The binder covered a patch of a nucleotidyltransferase family protein from Desulfonatronum where a helical stretch and the loop after it lay beside strands. This surface mixed hydrophobic side chains with charged and polar ones. The binder was a nanobody of 114 residues, numbered here sequentially along the chain rather than by an antibody scheme. None of the designs was made or assayed, so all structures and binding effects are computed predictions.

Target sequence: MIEATTIDPATMQRYRETAKRRFDALARQRDERRTKAWEVAHAAGELLRRRFHARMVWVFGSLLQDGLFHDHSDVDVAALGLRQEDILKAVAAVTSLDSDISVDLVIFEDAPKSLRQIIQAEGRPV

Starting binder: QVQLVESGGGLVQVGGSLRLSCVVSGSDFEYYPIGWYRQAPGKRREMVADIGLFDDTSYAGSVKGRFTISRDNAKKTSYLQMNNVKPEDTGVYYCRLGGYDSYWGQGTQVTVSS

Backbone model:
């Protein structure tokens, strides 16, 4: 059996200080990514309304929920009123807004009824 | 300023029918879901029916098949048709213009008597 009491208090304090610095740095990175994600979401909304004439655009999903937007989360956006011939162009445009933050565009008219209800009830217009 | 005004409440006999109306002013009514909720004395306010875009409707199980929600976007009005009413339908009925930001009316009393 290896004795578990070999670490002195000074060494243990250095471990705690290192862990705190890593935690604080990761928290700042997450906050910065979340801020950027909102910038991308607003840019998507403006682009879809002005260039593609969407009548409504919502952000929904994890970006709206504290603690659920992580490093690999997509920005979920739904659009109402896109013309059929513009859909592929709209998808390409919103997915090109940022190299790191991905936008997942839902065509509201084509979504399942349950998802349309969630978007209308919980989604934030942008 | 967004305002919602319910009307059509009153006394109705068990098995009877009643139609509630909710007129909305000060908003782009057609782009938001609208719903009806009710609150019986001593109980929490509960959803009764909701109607979204494309006539996407939802109903509480207790009213399904008996109540019908509809909307008229030109009149900025929602209707709740209550058929075959039961004593448990008694309460104050509220309309709600919903979404991320939501607005409520002041309510209209429905009393089902035997």
């Amino acid at each position: 059996m290896i004795e578990a009491t070999t670490i002195d208090p000074a060494t243990m304090q250095r471990y705690r200080e290192t862990a705190k610095r890593r935690f604080d740095a990761l928290a700042r990175q997450r906050d910065e990514r979340r801020t950027k994600a909102w910038e991308v979401a607003h840019a998507a909304g403006e682009l879809l309304r002005r260039r593609f004439h969407a009548r409504m655009v919502w952000v929904f999903g994890s970006l709206l929920q504290d603690g659920l937007f992580h490093d690999h989360s997509d920005v979920d956006v739904a659009a109402l009123g896109l013309r059929q011939e513009d859909i592929l162009k709209a998808v390409a445009a919103v997915t090109s807004l940022d190299s790191d933050i991905s936008v997942d565009l839902v065509i509201f008219e084509d979504a399942p009824k349950s998802l349309r209800q969630i978007i209308q009830a919980e989604g934030r217009p942008v | 300023q967004v305002q919602l005004v319910e009307s059509g409440g009153g006394l109705v006999q068990v098995g009877g029918s009643l139609r509630l109306s909710c007129v909305v002013s000060g908003s782009d009514f057609e782009y938001y879901p609208i719903g009806w909720y009710r609150q019986a004395p001593g109980k929490r306010r509960e959803m009764v029916a909701d109607i979204g875009l494309f006539d996407d409707t939802s109903y509480a199980g207790s009213v399904k098949g008996r109540f019908t929600i509809s909307r008229d976007n030109a009149k900025k009005t929602s209707y709740l048709q209550m058929n075959n009413v039961k004593p448990e339908d008694t309460g104050v009925y509220y309309c709600r213009l919903g979404g991320y930001d939501s607005y409520w009316g002041q309510g209209t009393q429905v009393t089902v008597s035997s």

At the outset, the binder's CDR1 loop rested Tyr31 on the target's Met56 and Pro33 on Gln120. CDR2, through binder positions 53, 54 and 56 to 58, met the target's helical residues Phe108, Glu109, Lys113, Arg116, Gln117 and Gln120. From CDR3, Tyr100 lay against the target's Gly123 and Arg124. Each mutant was built from, and compared with, the best binder up to that point, called the working design.

## Mutant 1: Phe54→Leu

The binder's Phe54, in CDR2, lay against the target's Phe108, Glu109 and Arg116. What Phe54→Leu did, basically, was boost predicted binding, and the mutant became the working design.

Leucine kept the same partners. Nearby, the binder's Leu53 reached the target's Trp58, while its Asp56 slipped off Lys113. A smaller hydrophobic side chain probably fitted this space more comfortably than a rigid ring.

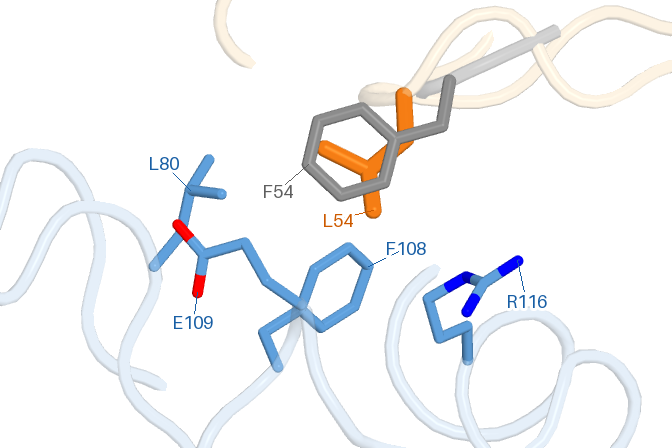
Phe54→Leu near the target's Phe108, Glu109 and Arg116, with the old side chain gray, the new one orange and target residues blue. These views use one predicted model apiece and draw its polar contacts as dashes; only those that persist from model to model count as bonds in the text.

## Mutant 2: Leu53→Ile

Next door, the binder's Leu53 touched the target's Trp58 and Gln120 and made a backbone hydrogen bond to the latter. The complex bearing Leu53→Ile was predicted to be much tighter, and the substitution was carried forward.

Isoleucine kept those contacts and added the target's Phe108. The binder's Tyr31, Tyr32 and Asp56 also picked up the target's Leu80, Met56 and Lys113, respectively. Isoleucine is the same size as leucine but branches closer to the backbone, so shape likely let the binder seat better.

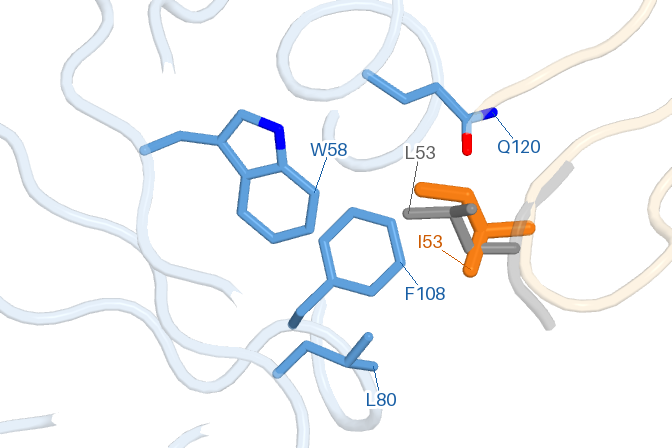
Leu53→Ile among the target's Trp58, Leu80, Phe108 and Gln120.

## Mutant 3: Leu54→Phe

The binder was altered by Leu54→Phe, restoring the original ring where leucine met the target's Phe108, Glu109 and Arg116. Its predicted grip was thereby greatly loosened, and leucine stayed.

No reliable bound arrangement emerged, so there were no new contacts to interpret. The outcome agreed with the earlier preference for leucine.

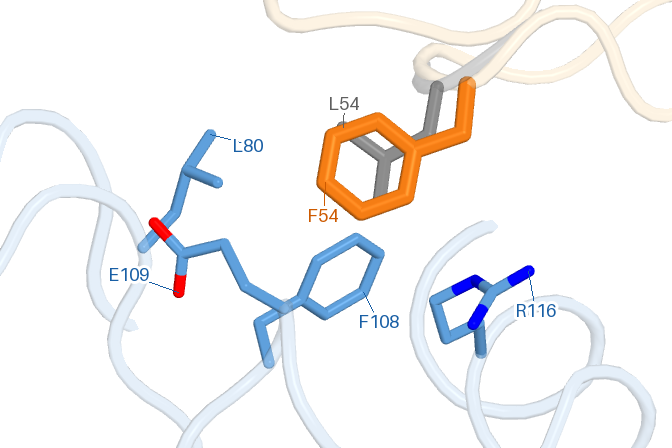
Leu54→Phe with the target's Leu80, Phe108, Glu109 and Arg116.

## Mutant 4: Ser58→Asn

The binder's Ser58, in CDR2, was hydrogen-bonded to the target's Gln117. For this binder, Ser58→Asn was about neutral in predicted binding and was not adopted.

Asparagine made a hydrogen bond to the same residue, so one small polar group apparently stood in for another.

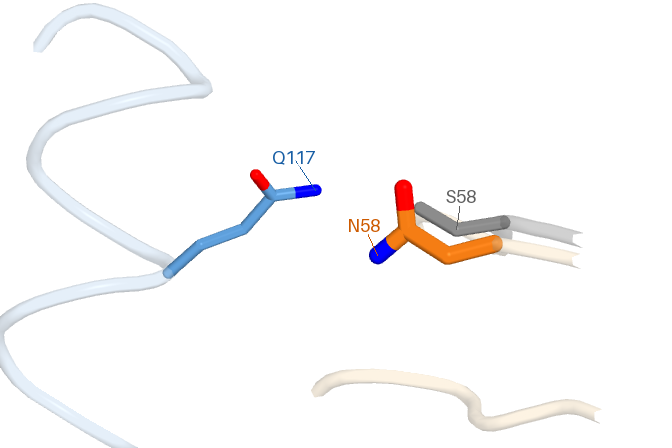
Ser58→Asn beside the target's Gln117.

## Mutant 5: Tyr31→Leu

In CDR1, the binder's Tyr31 now leaned on the target's strand residues Arg55 and Leu80. Introduced into the working design, Tyr31→Leu produced a gain in predicted binding and was retained.

Leucine lay against the target's Arg55 and Met56. The binder's Glu30 formed a salt bridge with Arg55, and its Ile53 reached Leu80. Removing the bulky ring may have let these neighbours settle closer, so part of the benefit could have been indirect.

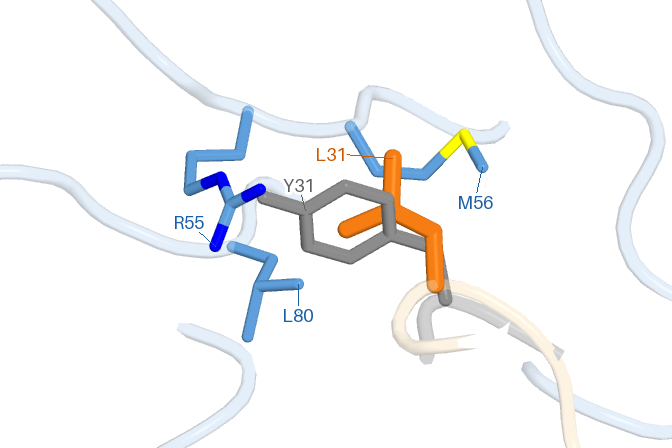
Tyr31→Leu near the target's Arg55, Met56 and Leu80.

## Mutant 6: Leu54→Phe

Leu54→Phe was tried again, now with Leu31 in the binder and Leu54 still touching the target's Phe108, Glu109 and Arg116. What it did, basically, was cut predicted binding sharply, and it was discarded.

The ring contacted the target's Leu80, Glu109 and Arg116 but missed Phe108. Farther off, the binder's Tyr100 lost a backbone hydrogen bond with the target's Ala121, suggesting that accommodating the ring shifted the binder.

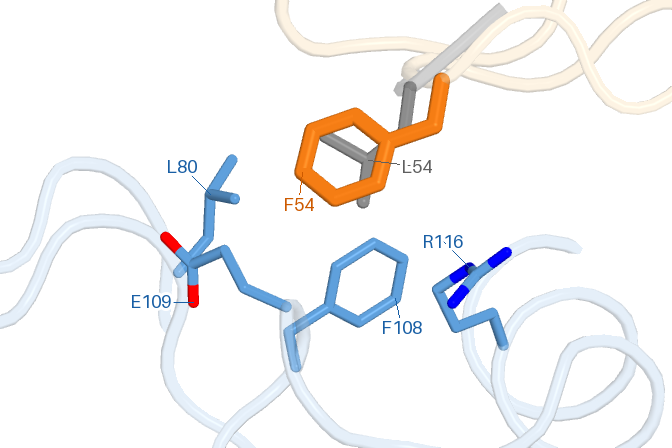
Leu54→Phe in the Leu31 background, with the target's Leu80, Phe108, Glu109 and Arg116.

## Mutant 7: Pro33→Leu

The binder's Pro33, in CDR1, rested on the target's Gln120. The complex bearing Pro33→Leu was likely about as tight as before, by prediction, and proline was kept.

Leucine still touched Gln120. The binder's Asp50, Arg96 and Gly99 gained hydrogen bonds to the target's Gln117, Ala121 and Gln120, respectively. However, the binder's Leu54 left Glu109, and its Tyr100 lost both the Ala121 bond and the Gly123 contact. These gains and losses may have cancelled.

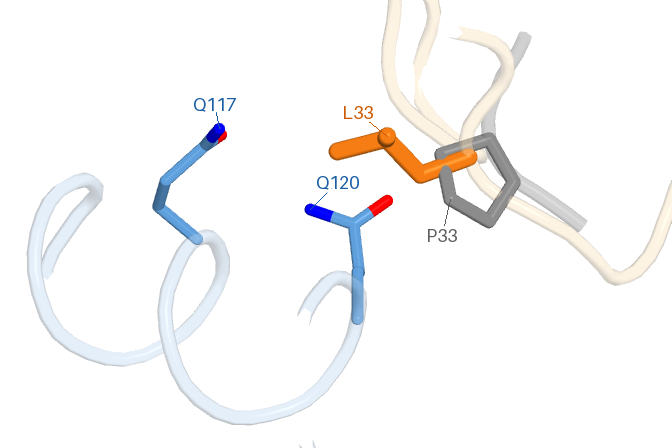
Pro33→Leu beside the target's Gln117 and Gln120.

## Mutant 8: Thr57→Glu

The binder was altered by Thr57→Glu, at a CDR2 position whose backbone was hydrogen-bonded to the target's Lys113. Its predicted grip stayed much as it was, and threonine remained.

The backbone bond persisted, but glutamate formed no salt bridge. A contact made through the main chain probably depended little on the side chain attached.

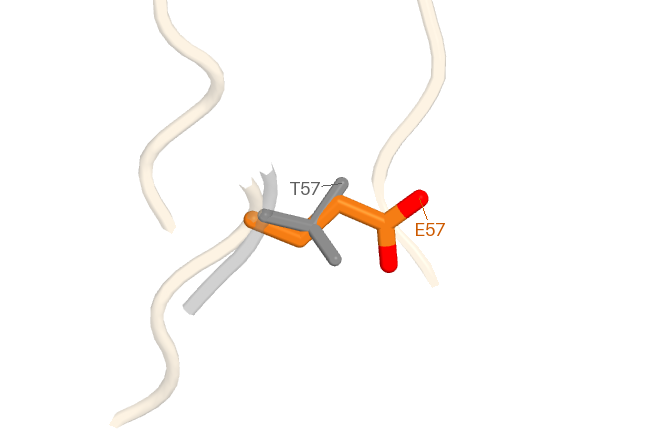
Thr57→Glu, with no target residue close enough to be drawn.

## Mutant 9: Ile53→Phe

The binder's Ile53 sat among the target's Trp58, Leu80, Phe108 and Gln120, with its backbone bonded to Gln120. For this binder, Ile53→Phe severely hindered predicted binding and was rejected.

Phenylalanine kept all these partners and the hydrogen bond, so the contacts did not explain the loss. The larger, flat ring may have touched the same residues while fitting them poorly.

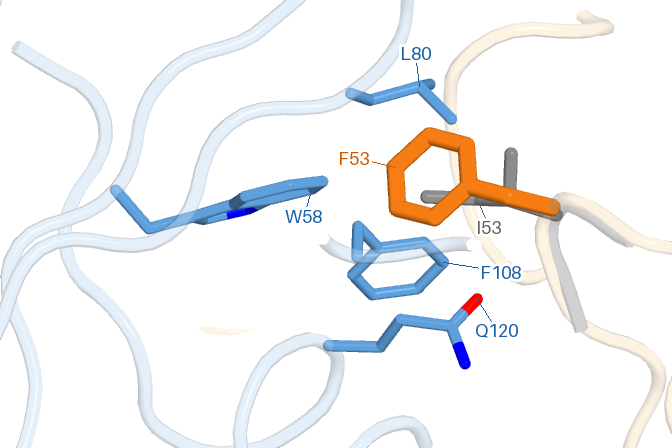
Ile53→Phe among the target's Trp58, Leu80, Phe108 and Gln120.

## Mutant 10: Leu54→Lys

The binder's Leu54 spanned the target's Phe108 and the oppositely charged Glu109 and Arg116. Introduced into the working design, Leu54→Lys produced a large loss in predicted binding, so leucine was kept.

Lysine touched only Phe108 and did not pair with Glu109. It probably gave up snug packing while bringing an unwelcome positive charge near Arg116.

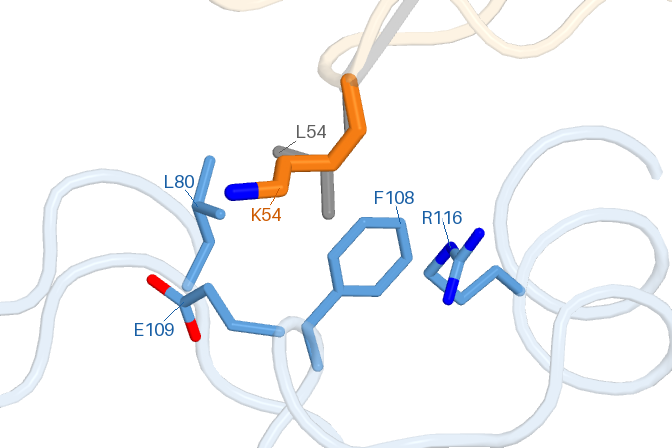
Leu54→Lys near the target's Phe108, Glu109 and Arg116.

## Mutant 11: Tyr100→Gln

In CDR3, the binder's Tyr100 lay along the target from Glu122 to Pro125 and shared a backbone-to-backbone hydrogen bond with Ala121. What Tyr100→Gln did, basically, was reduce predicted binding, and it was set aside.

The backbone bond survived, but the packing disappeared. Polar, flexible glutamine presumably offered too little hydrophobic surface to settle here.

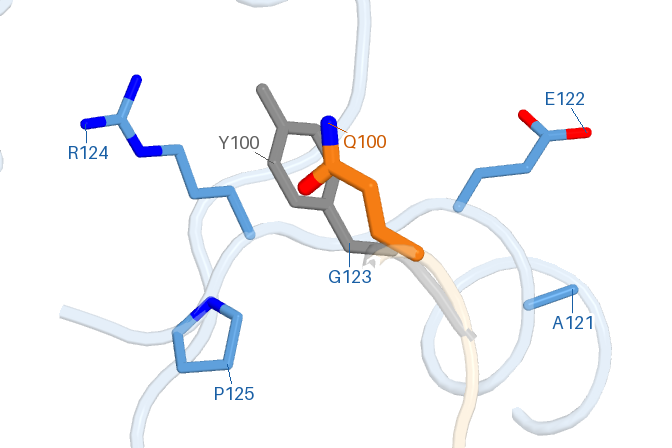
Tyr100→Gln beside the target's Ala121, Glu122, Gly123, Arg124 and Pro125.

## Mutant 12: Ile53→Met

Ile53→Met replaced the binder's branched side chain amid the target's Trp58, Leu80, Phe108 and Gln120 with an unbranched one. The resulting complex was predicted to be far looser, and isoleucine stayed.

Methionine lost Leu80 but kept the other contacts, including the backbone bond. Being hydrophobic was apparently not enough, and its flexible chain may have filled the site less well.

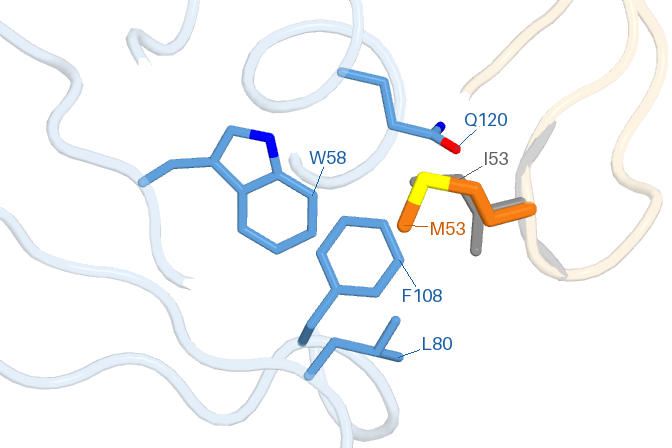
Ile53→Met among the target's Trp58, Leu80, Phe108 and Gln120.

## Mutant 13: Tyr100→Val

The binder was altered by Tyr100→Val, removing the ring that covered the target's Glu122 to Pro125. Its modelled grip was essentially unchanged, and the working design kept tyrosine.

Valine held the backbone bond to the target's Ala121 and packed only against Glu122. The ring's broad coverage thus seemed dispensable. Set beside the glutamine mutant, this suggested that some hydrophobic contact next to the backbone bond was enough.

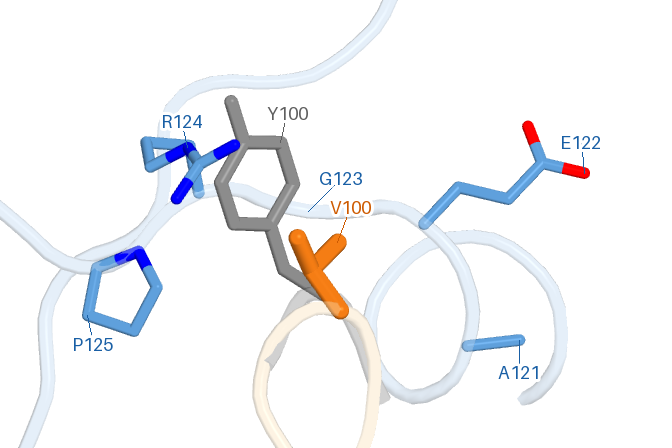
Tyr100→Val beside the target's Ala121, Glu122, Gly123, Arg124 and Pro125.

## Mutant 14: Tyr32→Ser

The binder's Tyr32, in CDR1, touched the target's Met56. For this binder, Tyr32→Ser was roughly neutral in computed binding and was not taken up.

Serine made no lasting contact, and the binder's Ile53 lost the target's Leu80 and Phe108. The contacts left it unclear why this cost so little, a caution against judging a design by its contacts alone.

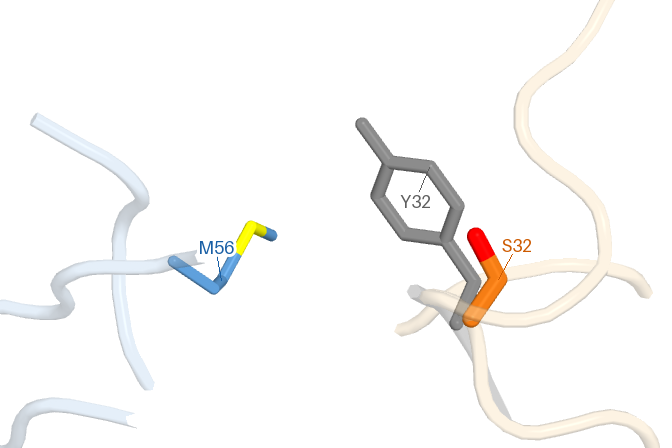
Tyr32→Ser beside the target's Met56.

## Mutant 15: Leu54→Glu

Leu54→Glu put a negative charge where the binder's leucine met the target's Phe108, Glu109 and Arg116. Introduced into the working design, it produced a steep drop in predicted binding and was dropped.

Glutamate formed a salt bridge with Arg116 but left Phe108 and Glu109. The binder's Asp56 lost its own Arg116 bridge and its Lys113 contact. Ile53 came off the target's Leu80, although Tyr100 gained the target's Leu64. The new charge seemingly displaced an existing salt bridge while sacrificing hydrophobic packing.

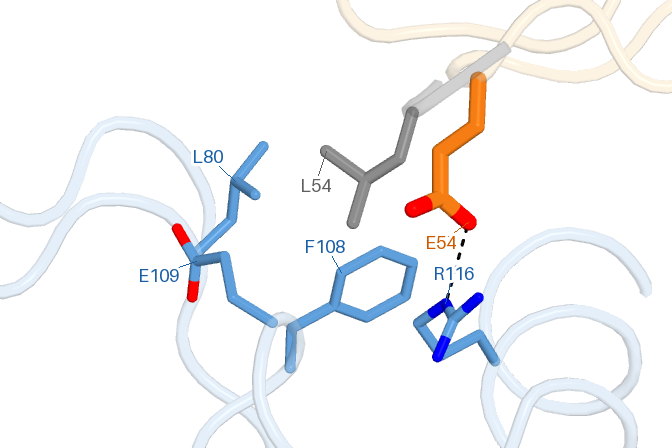
Leu54→Glu near the target's Phe108, Glu109 and Arg116.

## Mutant 16: Ile53→Thr

Ile53→Thr made the binder's side chain against the target's Trp58, Leu80, Phe108 and Gln120 smaller and more polar. What it did, basically, was weaken predicted binding, and it was not kept.

Threonine added a hydrogen bond to Gln120 but lost the three hydrophobic partners, and the binder's Tyr100 lost its bond to the target's Ala121. The penalty was nonetheless milder than with phenylalanine or methionine, perhaps because threonine branches next to the backbone as isoleucine does.

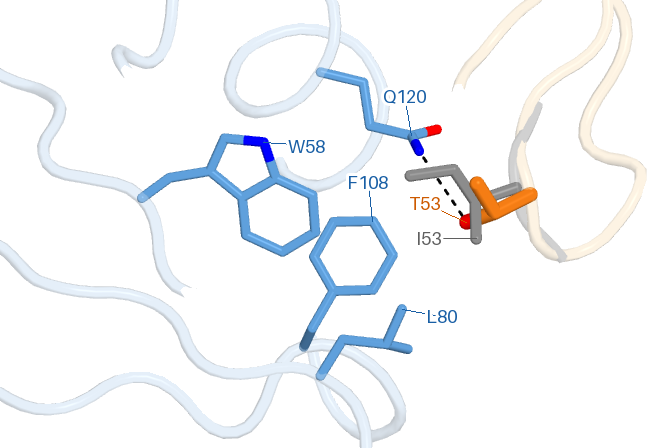
Ile53→Thr among the target's Trp58, Leu80, Phe108 and Gln120.

## Mutant 17: Asp56→Ser

The binder's Asp56, in CDR2, lay against the target's Lys113 and formed a salt bridge with Arg116. The complex bearing Asp56→Ser was expected to be much looser, so aspartate remained.

Serine still touched Lys113, but the salt bridge was gone. With little else changed, the negative charge beside these two basic residues was probably what mattered.

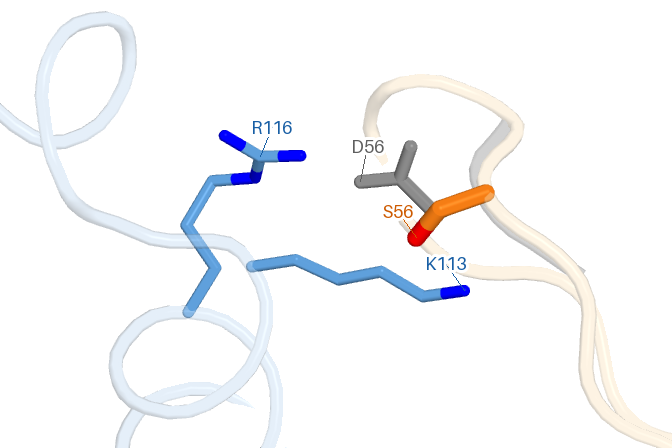
Asp56→Ser beside the target's Lys113 and Arg116.

## Mutant 18: Asp56→Trp

The binder was altered by Asp56→Trp, which put a large aromatic group in place of the acid facing the target's Lys113 and Arg116. Its predicted grip was thereby loosened drastically, and the mutant was discarded.

The binder could not be placed on the target with confidence. Loss of the charge, possibly compounded by bulk, was a plausible but unconfirmed cause.

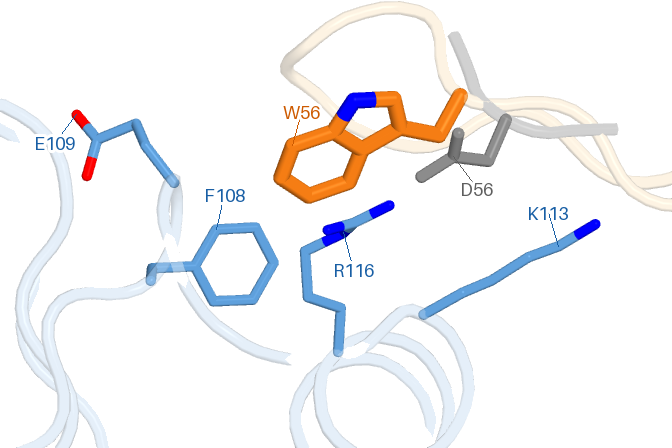
Asp56→Trp with the target's Phe108, Glu109, Lys113 and Arg116.

## Mutant 19: Ser58→Asp

The binder's Ser58 still made its hydrogen bond to the target's Gln117. For this binder, Ser58→Asp made little difference to predicted binding, and serine stayed.

Aspartate only grazed Gln117. Since asparagine kept the bond and aspartate lost it with similar outcomes, that bond probably contributed little.

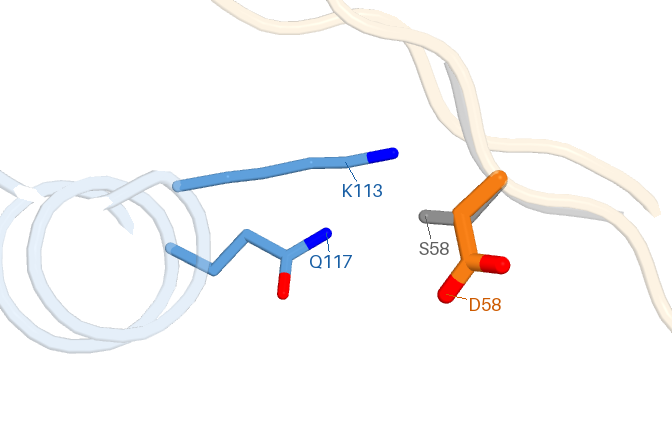
Ser58→Asp near the target's Lys113 and Gln117.

## The final design and the target's preferences

The best design overall was mutant 5, carrying Tyr31→Leu/Leu53→Ile/Phe54→Leu. It was predicted to bind far better than the starting nanobody, with a confidently modelled interface.

Final binder: QVQLVESGGGLVQVGGSLRLSCVVSGSDFELYPIGWYRQAPGKRREMVADIGILDDTSYAGSVKGRFTISRDNAKKTSYLQMNNVKPEDTGVYYCRLGGYDSYWGQGTQVTVSS

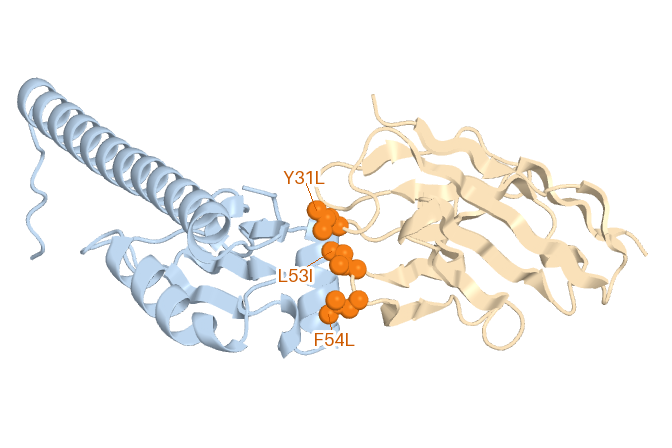
The whole final complex, with the target pale blue, the binder pale orange and the side chains that differ from the start as orange spheres.

The predictions favored an interface carried by three CDR2 positions of the binder. Position 53 did best with isoleucine, compact and branched, against the target's Trp58, Leu80, Phe108 and Gln120. Position 54 did best with leucine against Phe108, Glu109 and Arg116. Position 56 called for aspartate, paired with the target's Arg116.

On the flanks, the predictions favored leucine over tyrosine at binder position 31, beside the target's Arg55 and Met56, and tyrosine or valine at position 100, beside Ala121 and Glu122. Binder positions 32, 33, 57 and 58 tolerated the substitutions tried without improving.

The predictions argued against phenylalanine at binder position 53 or 54, methionine or threonine at 53, either charge at 54, removal of the acid at 56, and glutamine at 100. Overall, they favored well-fitted aliphatic side chains next to a preserved salt bridge.